# Redesigning a minibinder against a YdhG-like domain-containing protein

The target was a YdhG-like domain-containing protein: MDKGGINNPEENKSASMQIDKIIKEERTWKGEILIKIRKVINETDPRIYEEVKWKKPSNPAGIPVWSYNGIICFGNILKNSVRLTFPKGVKVVDQDGLFNSRMDSKTVRAVDYFENDTIDEKKLTSVILQIIDMNEKNALKKK

The starting design was a 63-residue minibinder: MLSRELRRIRREMRRLMREAQRLARRRSRESGGELDVEDLFWDIFFELAMDLIFAEAALEAAQ

A model of the two together, with the target as the first chain:
């Protein structure tokens, strides 16, 4: 049973606290990357809300997800990178070259961040805003 | 009615997660452990489940 409302402020606070814990427990450069990515995403648009999805026995904490009228992106801690995946990434105009991973996918694109990488805030913000626009247009067409 | 469909999607998602874990473990073993199980899991899971992931997100946004 899912507690449902993805726009529920109380559920959003719980997800944000879960993400705080994920970051706190990741005591490497990957945690620092996650902090920076999270800040840029959340500052892009106040309507973005946080979720935690896809918990499983080998990763009981789950995966941070950022959403507005559907998923925008999500962040995985991988063996050698932090990967920010955009499920609608193929539809984005990535003029400045943000994406560097999942280039073979028919739908998704991603950014793998490595140790010592900086976050290109302008490129990331541009991609997020395009997806927000897509999600908003899709939500209007559903009714 | 919406809650019923969402529960169905989530059950199918859990099934695909188990399948992805099984496949990830197999591929990692076949690589002699060179490929990381968790890295493989996410690639496989998203390949199998992206349509359901979109469907779940759409239903959640409608609530």
């Amino acid at each position: 049973m899912d507690k449902g409302g993805i726009n529920n402020p109380e559920e959003n606070k719980s997800a944000s606290m879960q993400i705080d814990k994920i970051i706190k427990e990741e005591r490497t450069w990957k945690g620092e990357i996650l902090i920076k990515i999270r800040k840029v995403i959340n500052e892009t648009d106040p309507r973005i809300y946080e979720e935690v999805k896809w918990k499983k026995p080998s990763n009981p904490a789950g995966i941070p997800v950022w959403s507005y009228n559907g998923i925008i992106c999500f962040g995985n801690i991988l063996k050698n990178s932090v990967r920010l995946t955009f499920p609608k990434g193929v539809k984005v105009v990535d003029q400045d070259g943000l994406f560097n991973s999942r280039m073979d996918s028919k739908t998704v694109r991603a950014v793998d961040y490595f140790e010592n990488d900086t976050i290109d805030e302008k490129k990331l913000t541009s991609v997020i805003l395009q997806i927000i626009d897509m999600n908003e247009k899709n939500a209007l067409k559903k009714k | 009615m919406l809650s019923r469909e969402l529960r169905r999607i989530r059950r199918e998602m859990r099934r695909l997660m188990r399948e992805a874990q099984r496949l990830a473990r197999r591929r990692s073993r076949e690589s002699g452990g060179e490929l990381d199980v968790e890295d493989l899991f996410w690639d496989i899971f998203f390949e199998l489940a992206m349509d359901l992931i979109f469907a779940e997100a759409a239903l959640e946004a409608a609530q």

Every structure and every effect on binding described here came from computation, not from experiment.

## Round 1: E56D and E60D

The first round shortened two glutamates on the binder's second helix. Both formed salt bridges with target K53, and E60 also lay against target I6, near the like-charged E51.

With the aspartates installed, the binder was predicted to be inferior, and the starting design remained the parent. Both bridges vanished, while D60 stayed near target E51. Aspartate kept the charge but probably lacked the reach.

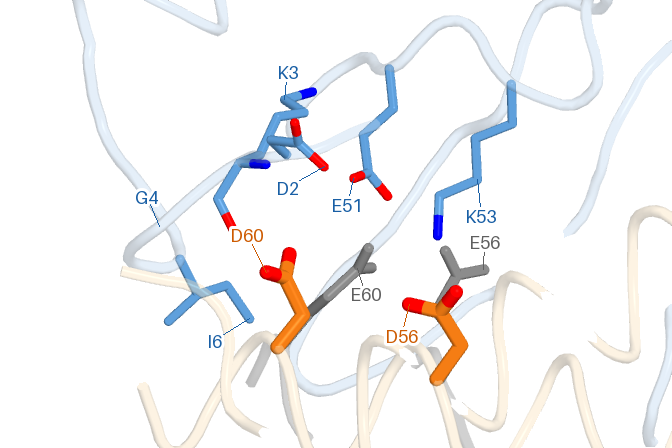
E56D and E60D near target I6, E51 and K53, with old side chains in gray, new ones in orange and target residues in blue. Each close-up shows one of several predicted models, with close polar atoms joined by dashes; a bond that most other predictions lack is treated as absent in the text.

## Round 2: D43F and F54M

On the same helix, binder D43 paired with target R83 and R102, while F54 rested on target P87 and K88.

The computed consequence for complex formation was a gain, and this design became the parent. F43 only grazed target R102, M54 added target I71 to its neighbors, and binder M50 reached target F74. Better hydrophobic packing may have outweighed the lost bridges, though neither swap was tested alone.

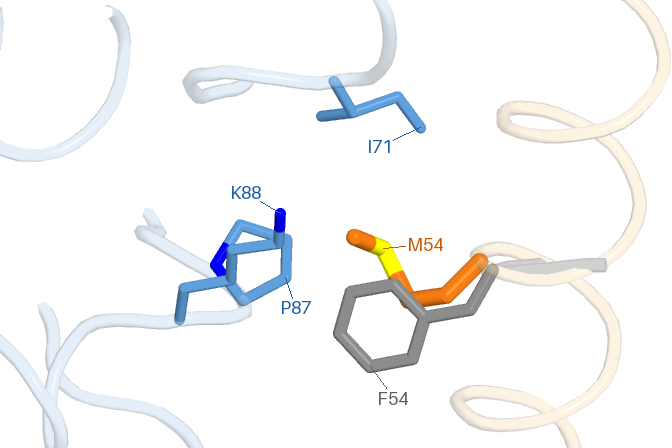
F54M beside target I71, P87 and K88.

## Round 3: F43D and M54L

Binder F43, which brushed target R102, reverted to aspartate. Leucine replaced M54, which lay on target I71, P87 and K88.

This binder was expected to bind less avidly than the parent. It docked differently, with D43 bonding to target K53 and W54, and L54 meeting target N76. Branched leucine perhaps fitted the old site poorly, but the changed pose made the cause hard to assign.

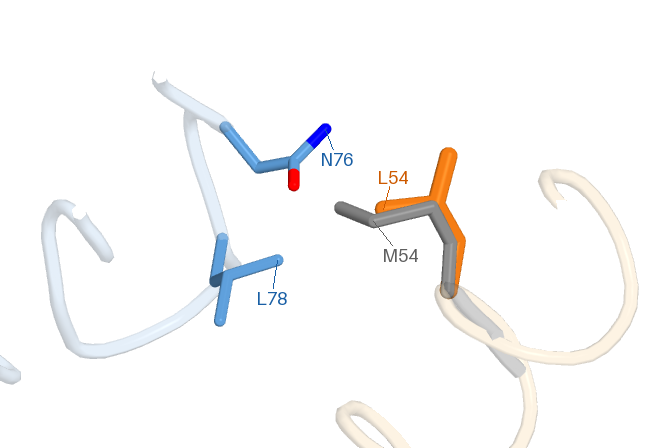
M54L near target N76 and L78, with the old binder laid onto the new pose.

## Round 4: F43P, F46Y and E47D

Three swaps fell close together on the second helix. In the parent, F43 skimmed target R102, E47 formed a salt bridge with that arginine, and F46 sat against target W54 and F74.

With these installed, the binder was predicted to be superior, and all three were carried forward. Y46 kept the aromatic contacts and added a hydrogen bond to target N76. D47 retained the bridge, P43 made only glancing contact, and binder M50 left target F74 and V108. The tyrosine hydroxyl was a plausible contributor, although this round did not isolate it.

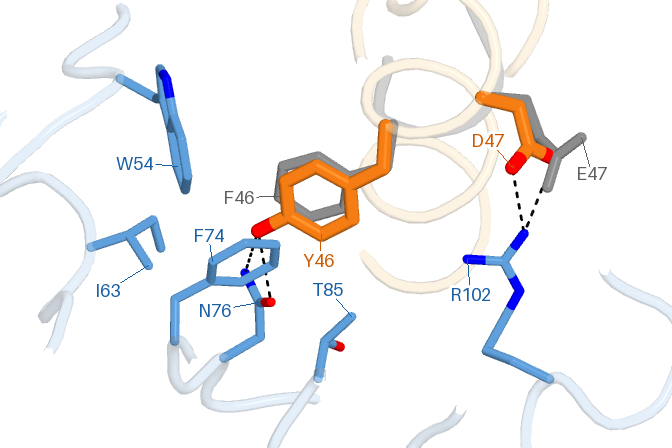
F46Y and E47D among target W54, F74, N76 and R102.

## Round 5: F45L, I53A and E56R

Binder F45 and I53 both leaned on target W54, and binder E56 paired with target K53. The swaps shrank the first two and reversed the charge of the third.

The predicted effect on complex formation was a large loss. No reliable docking emerged, so there were no new contacts to interpret. Less cover for the tryptophan and an arginine facing a lysine were both reasonable suspects.

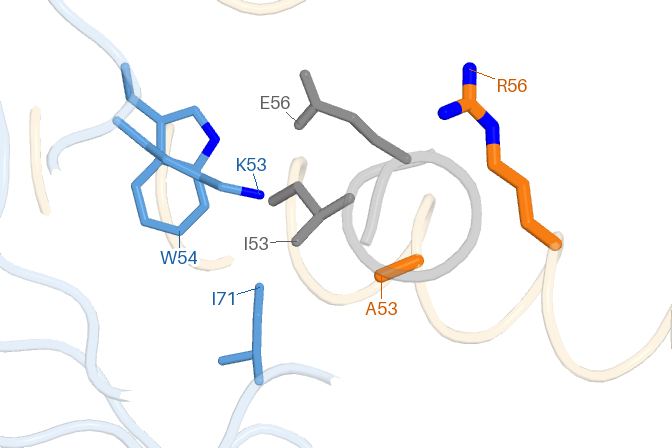
I53A and E56R near target K53, W54 and I71, with the variant laid onto the parent's pose.

## Round 6: D47Y, M50W and I53M

Here binder D47 bridged to target R102, M50 touched target P87, and I53 touched target W54.

The variant was expected to bind far less avidly than the parent, and it could not be placed with confidence. Tyrosine gave up a charge and tryptophan may have crowded the interface, but both explanations remained guesses.

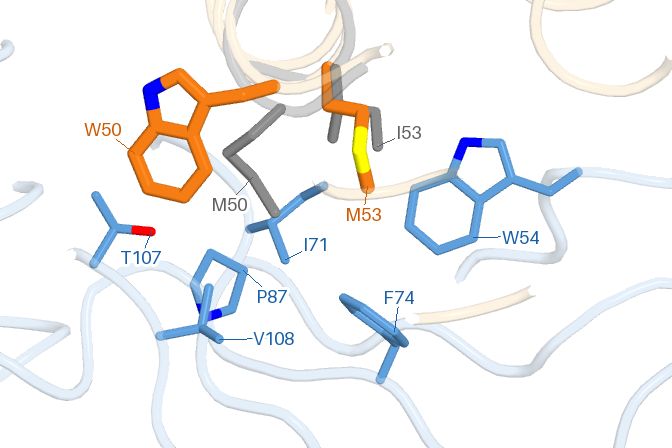
M50W and I53M with target W54, F74, P87 and V108.

## Round 7: M13Q and Q21D

On the binder's first helix, M13 made marginal contact with target W54, and Q21 hydrogen-bonded to target K56.

With both swaps in place, the binder came out superior in the prediction and became the parent. Q13 remained marginal, and D21 had no stable partner, so the contacts did not explain the gain. Extra negative charge near a lysine-rich target loop may have helped.

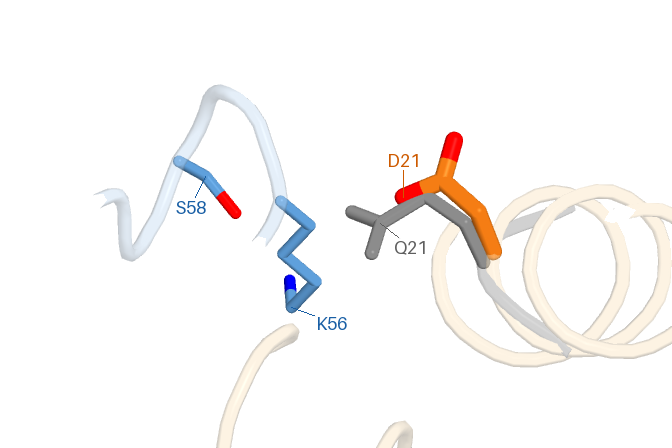
Q21D near target K56 and S58.

## Round 8: E30R, E34R and Y46F

Binder E30, on the first helix, and E34, in the loop, had no lasting contact with the target. Y46 lay against target W54 and F74 and hydrogen-bonded to N76.

For complex formation, the computed result was a large loss. Neither arginine found a partner, and F46 kept its aromatic neighbors but lost target N76. The missing hydroxyl could have mattered, as could the added positive charge near a basic site.

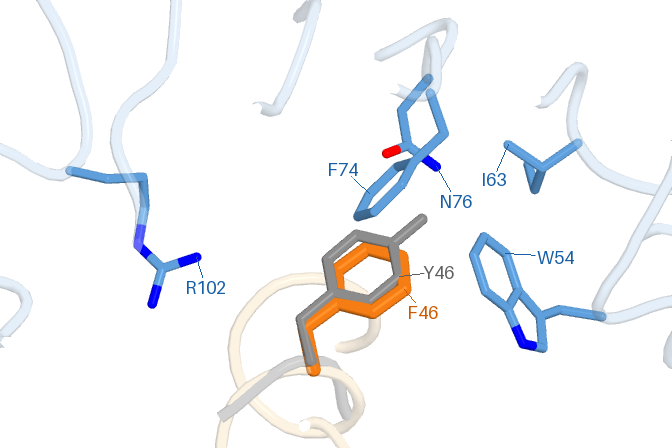
Y46F among target W54, F74 and N76.

## Round 9: E38Y, F41Q and E60Q

At one end of the second helix, binder E38 bonded to target K56 and S58, and F41 lay along that same lysine. At the other, E60 contacted target I6 and K53.

This binder was expected to hold the target far less avidly than the parent did. Its placement was uncertain. Removing acids from both ends of the helix, along with an aromatic ring, probably left too little to anchor it.

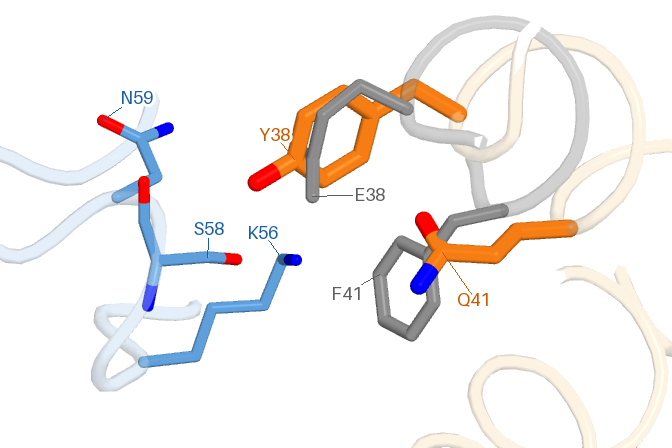
E38Y and F41Q near target K56, S58 and N59, with the variant laid onto the parent's pose.

## Round 10: D39V and E56R

Binder D39 nestled against target L78 and K79 and hydrogen-bonded to the K79 backbone. Binder E56 paired with target K53.

With valine and arginine installed, the binder was predicted to be far inferior, with no trustworthy pose. Valine's side chain could not form a hydrogen bond, and arginine would likely repel the lysine. E56R had now appeared in two large losses, though never alone.

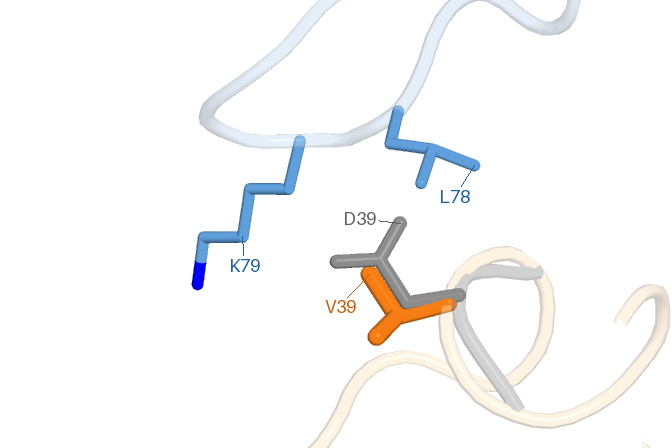
D39V beside target L78 and K79, with the variant laid onto the parent's pose.

## Round 11: W42T and F45K

Binder W42 spread across target W54, K56, I63 and N76, and F45 joined it against target W54.

The modelled consequence was a large loss in complex formation, and no convincing arrangement was found. A small threonine and a charged lysine presumably could not replace the broad nonpolar faces of the aromatic rings.

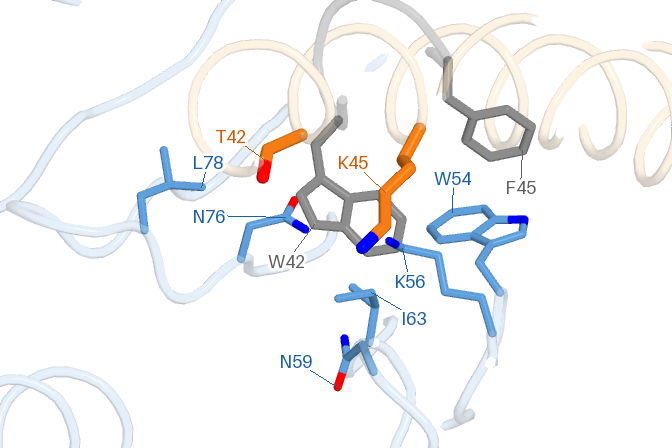
W42T and F45K near target W54, K56, I63 and N76, with the variant laid onto the parent's pose.

## Round 12: E38Q and E56Y

These swaps neutralized two binder acids: E38, which bridged to target K56 and hydrogen-bonded to S58, and E56, which bridged to target K53.

The variant was expected to bind less avidly than the parent. Q38 managed a hydrogen bond to target K56, while Y56 scarcely met target K53. Neutral polar groups seemed to be incomplete substitutes for charge pairs.

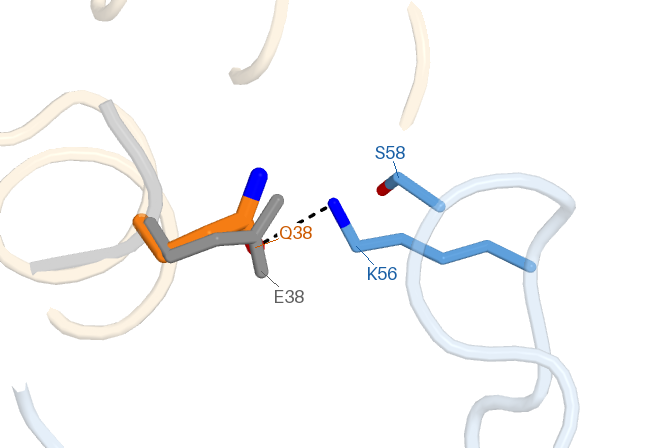
E38Q beside target K56 and S58.

## Round 13: I53L and E60K

Binder I53 rested on target W54. E60 touched target I6 and sat near opposite target charges, attracted by K53 and repelled by E51.

With both swaps installed, the binder was predicted to be far inferior. L53 still met the tryptophan, and K60 bridged to target E51. But K60 also stood near target K53, which lost its bridge to binder E56. Disrupting the pairing around that lysine probably cost more than was gained, even with extra packing from binder M50 and M54.

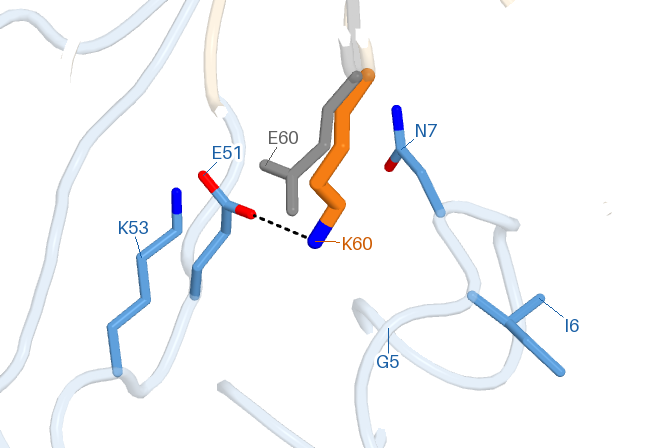
E60K near target I6, E51 and K53.

## Round 14: M17I and E60Y

From the first helix, binder M17 reached target W54 and K56. E60 lay on target I6 and paired with K53.

The computed effect on complex formation was a loss. I17 retained only target K56, and Y60 only target I6. Escaping the repulsion from target E51 apparently did not repay the lost bridge and tryptophan contact.

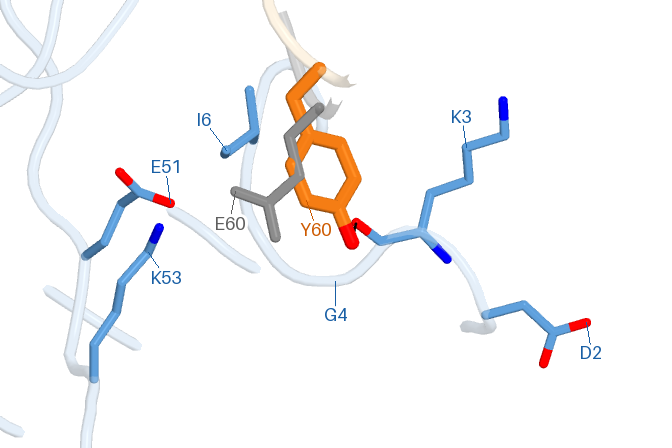
E60Y near target I6, E51 and K53.

## Round 15: Y46W and E60L

Tryptophan replaced binder Y46, the neighbor of target W54, F74 and N76. Leucine replaced E60, the partner of target I6 and K53.

This binder was expected to bind far less avidly than the parent. W46 kept its neighbors but lost the hydrogen bond, L60 touched only target I6, and binder W42 slipped off target N76. Packing alone seemed unable to stand in for the polar bonds.

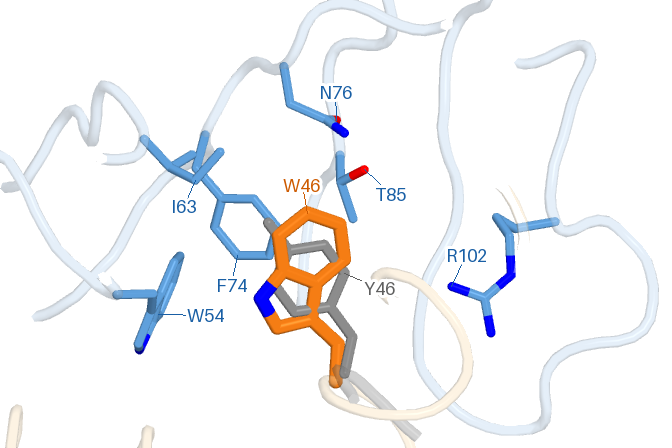
Y46W among target W54, F74 and N76.

## Round 16: A57L and A61V

Two alanines near the binder's C-terminus were enlarged. A57 sat against target I71, and A61 against target N69.

With the larger residues installed, the binder was modelled as far inferior. L57 met target G70 instead of I71, V61 added target A139, and binder R10 came close to the like-charged target K53. The bulk may have pushed the binder out of a close fit.

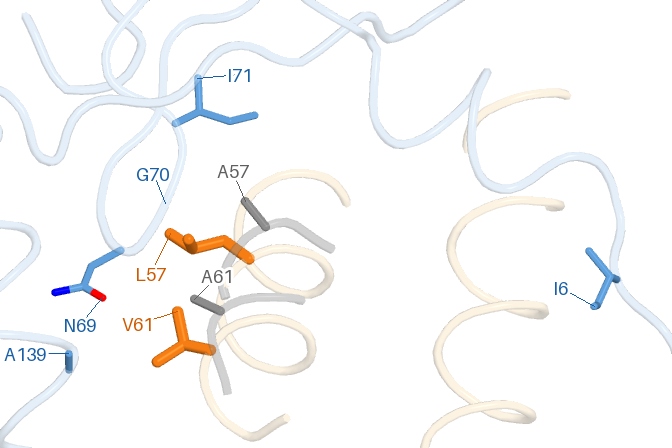
A57L and A61V near target N69, G70, I71 and A139.

## Round 17: W42F, P43L and F45N

Binder W42 spanned target W54, K56, I63 and N76. P43 lightly brushed target R83 and R102, and F45 flanked target W54.

The predicted consequence for complex formation was a large loss, with no dependable binding mode. As in round 11, reduced aromatic surface around target W54 was a likely cause, although replacing the proline could also have contributed.

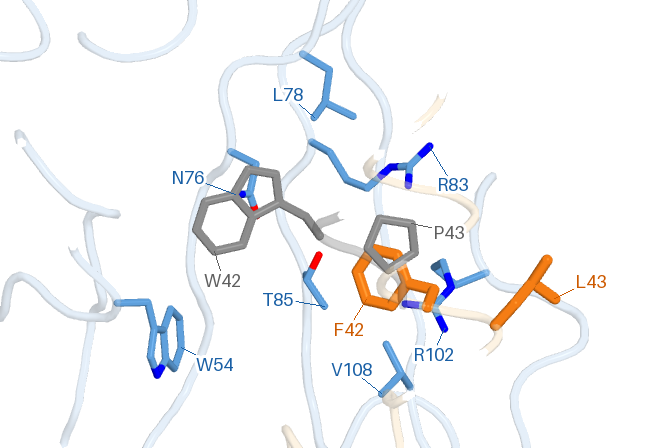
W42F and P43L near target W54, N76, R83 and R102, with the variant laid onto the parent's pose.

## Round 18: E38M and I53V

Binder E38 bonded to target K56 and S58, while I53 lay against target W54.

The variant was expected to bind far less avidly than the parent. V53 kept its contact, but M38 only skimmed target S58, N59 and L78. Target K56 paired with binder D21 instead and parted from binder W42. This suggested that E38 had helped hold the lysine against that ring.

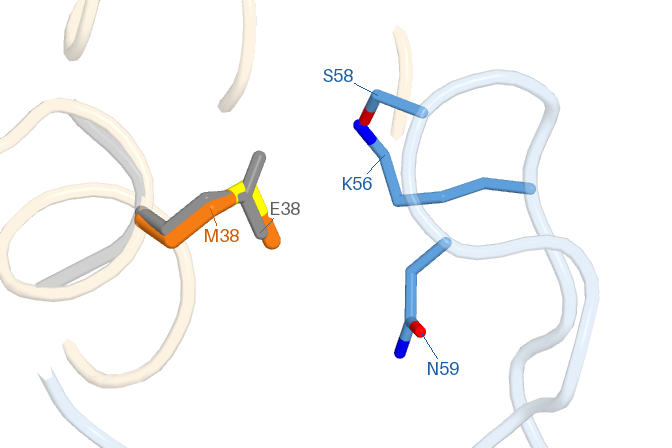
E38M near target K56, S58 and N59.

## The final design: M13Q, Q21D, D43P, F46Y, E47D and F54M

The best design overall came from round 7: MLSRELRRIRREQRRLMREADRLARRRSRESGGELDVEDLFWPIFYDLAMDLIMAEAALEAAQ

It combined the swaps of rounds 2, 4 and 7, had a confidently modelled interface, and was predicted to bind far better than the start.

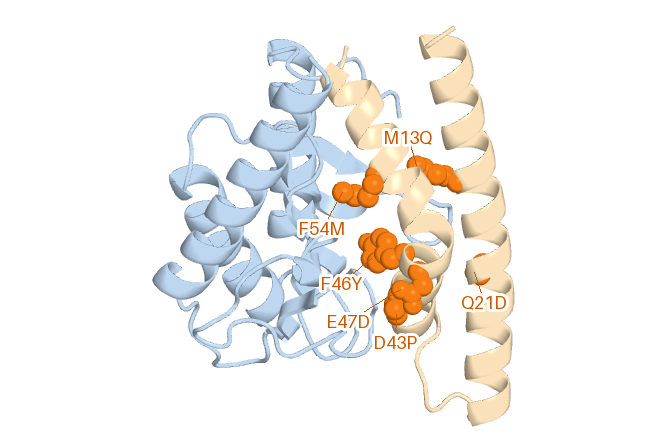
The whole final complex, with the target in pale blue, the binder in pale orange and side chains that differ from the start as orange spheres.

## What this target wanted from a binder

Because swaps always came in groups, preferences at single positions remained inferences. The predictions favored a hydrophobic cluster around target W54, built from binder M17, W42, F45, Y46 and I53, with the tyrosine also bonding to target N76. Methionines at binder positions 50 and 54 covered target P87, and small alanines suited 57 and 61.

Around that core, the predictions favored acids on the binder: E38 for target K56, D39 for the target K79 backbone, D47 for target R102, and the long glutamates E56 and E60 for target K53. Binder position 43 could do without its salt bridges, and position 21 without its hydrogen bond.

The changes to avoid, by these predictions, were shrinking the aromatics at binder positions 42 and 45, removing the hydroxyl at 46, enlarging 57 and 61, shortening the glutamates facing target K53, and making the acids of the final interface neutral or positive.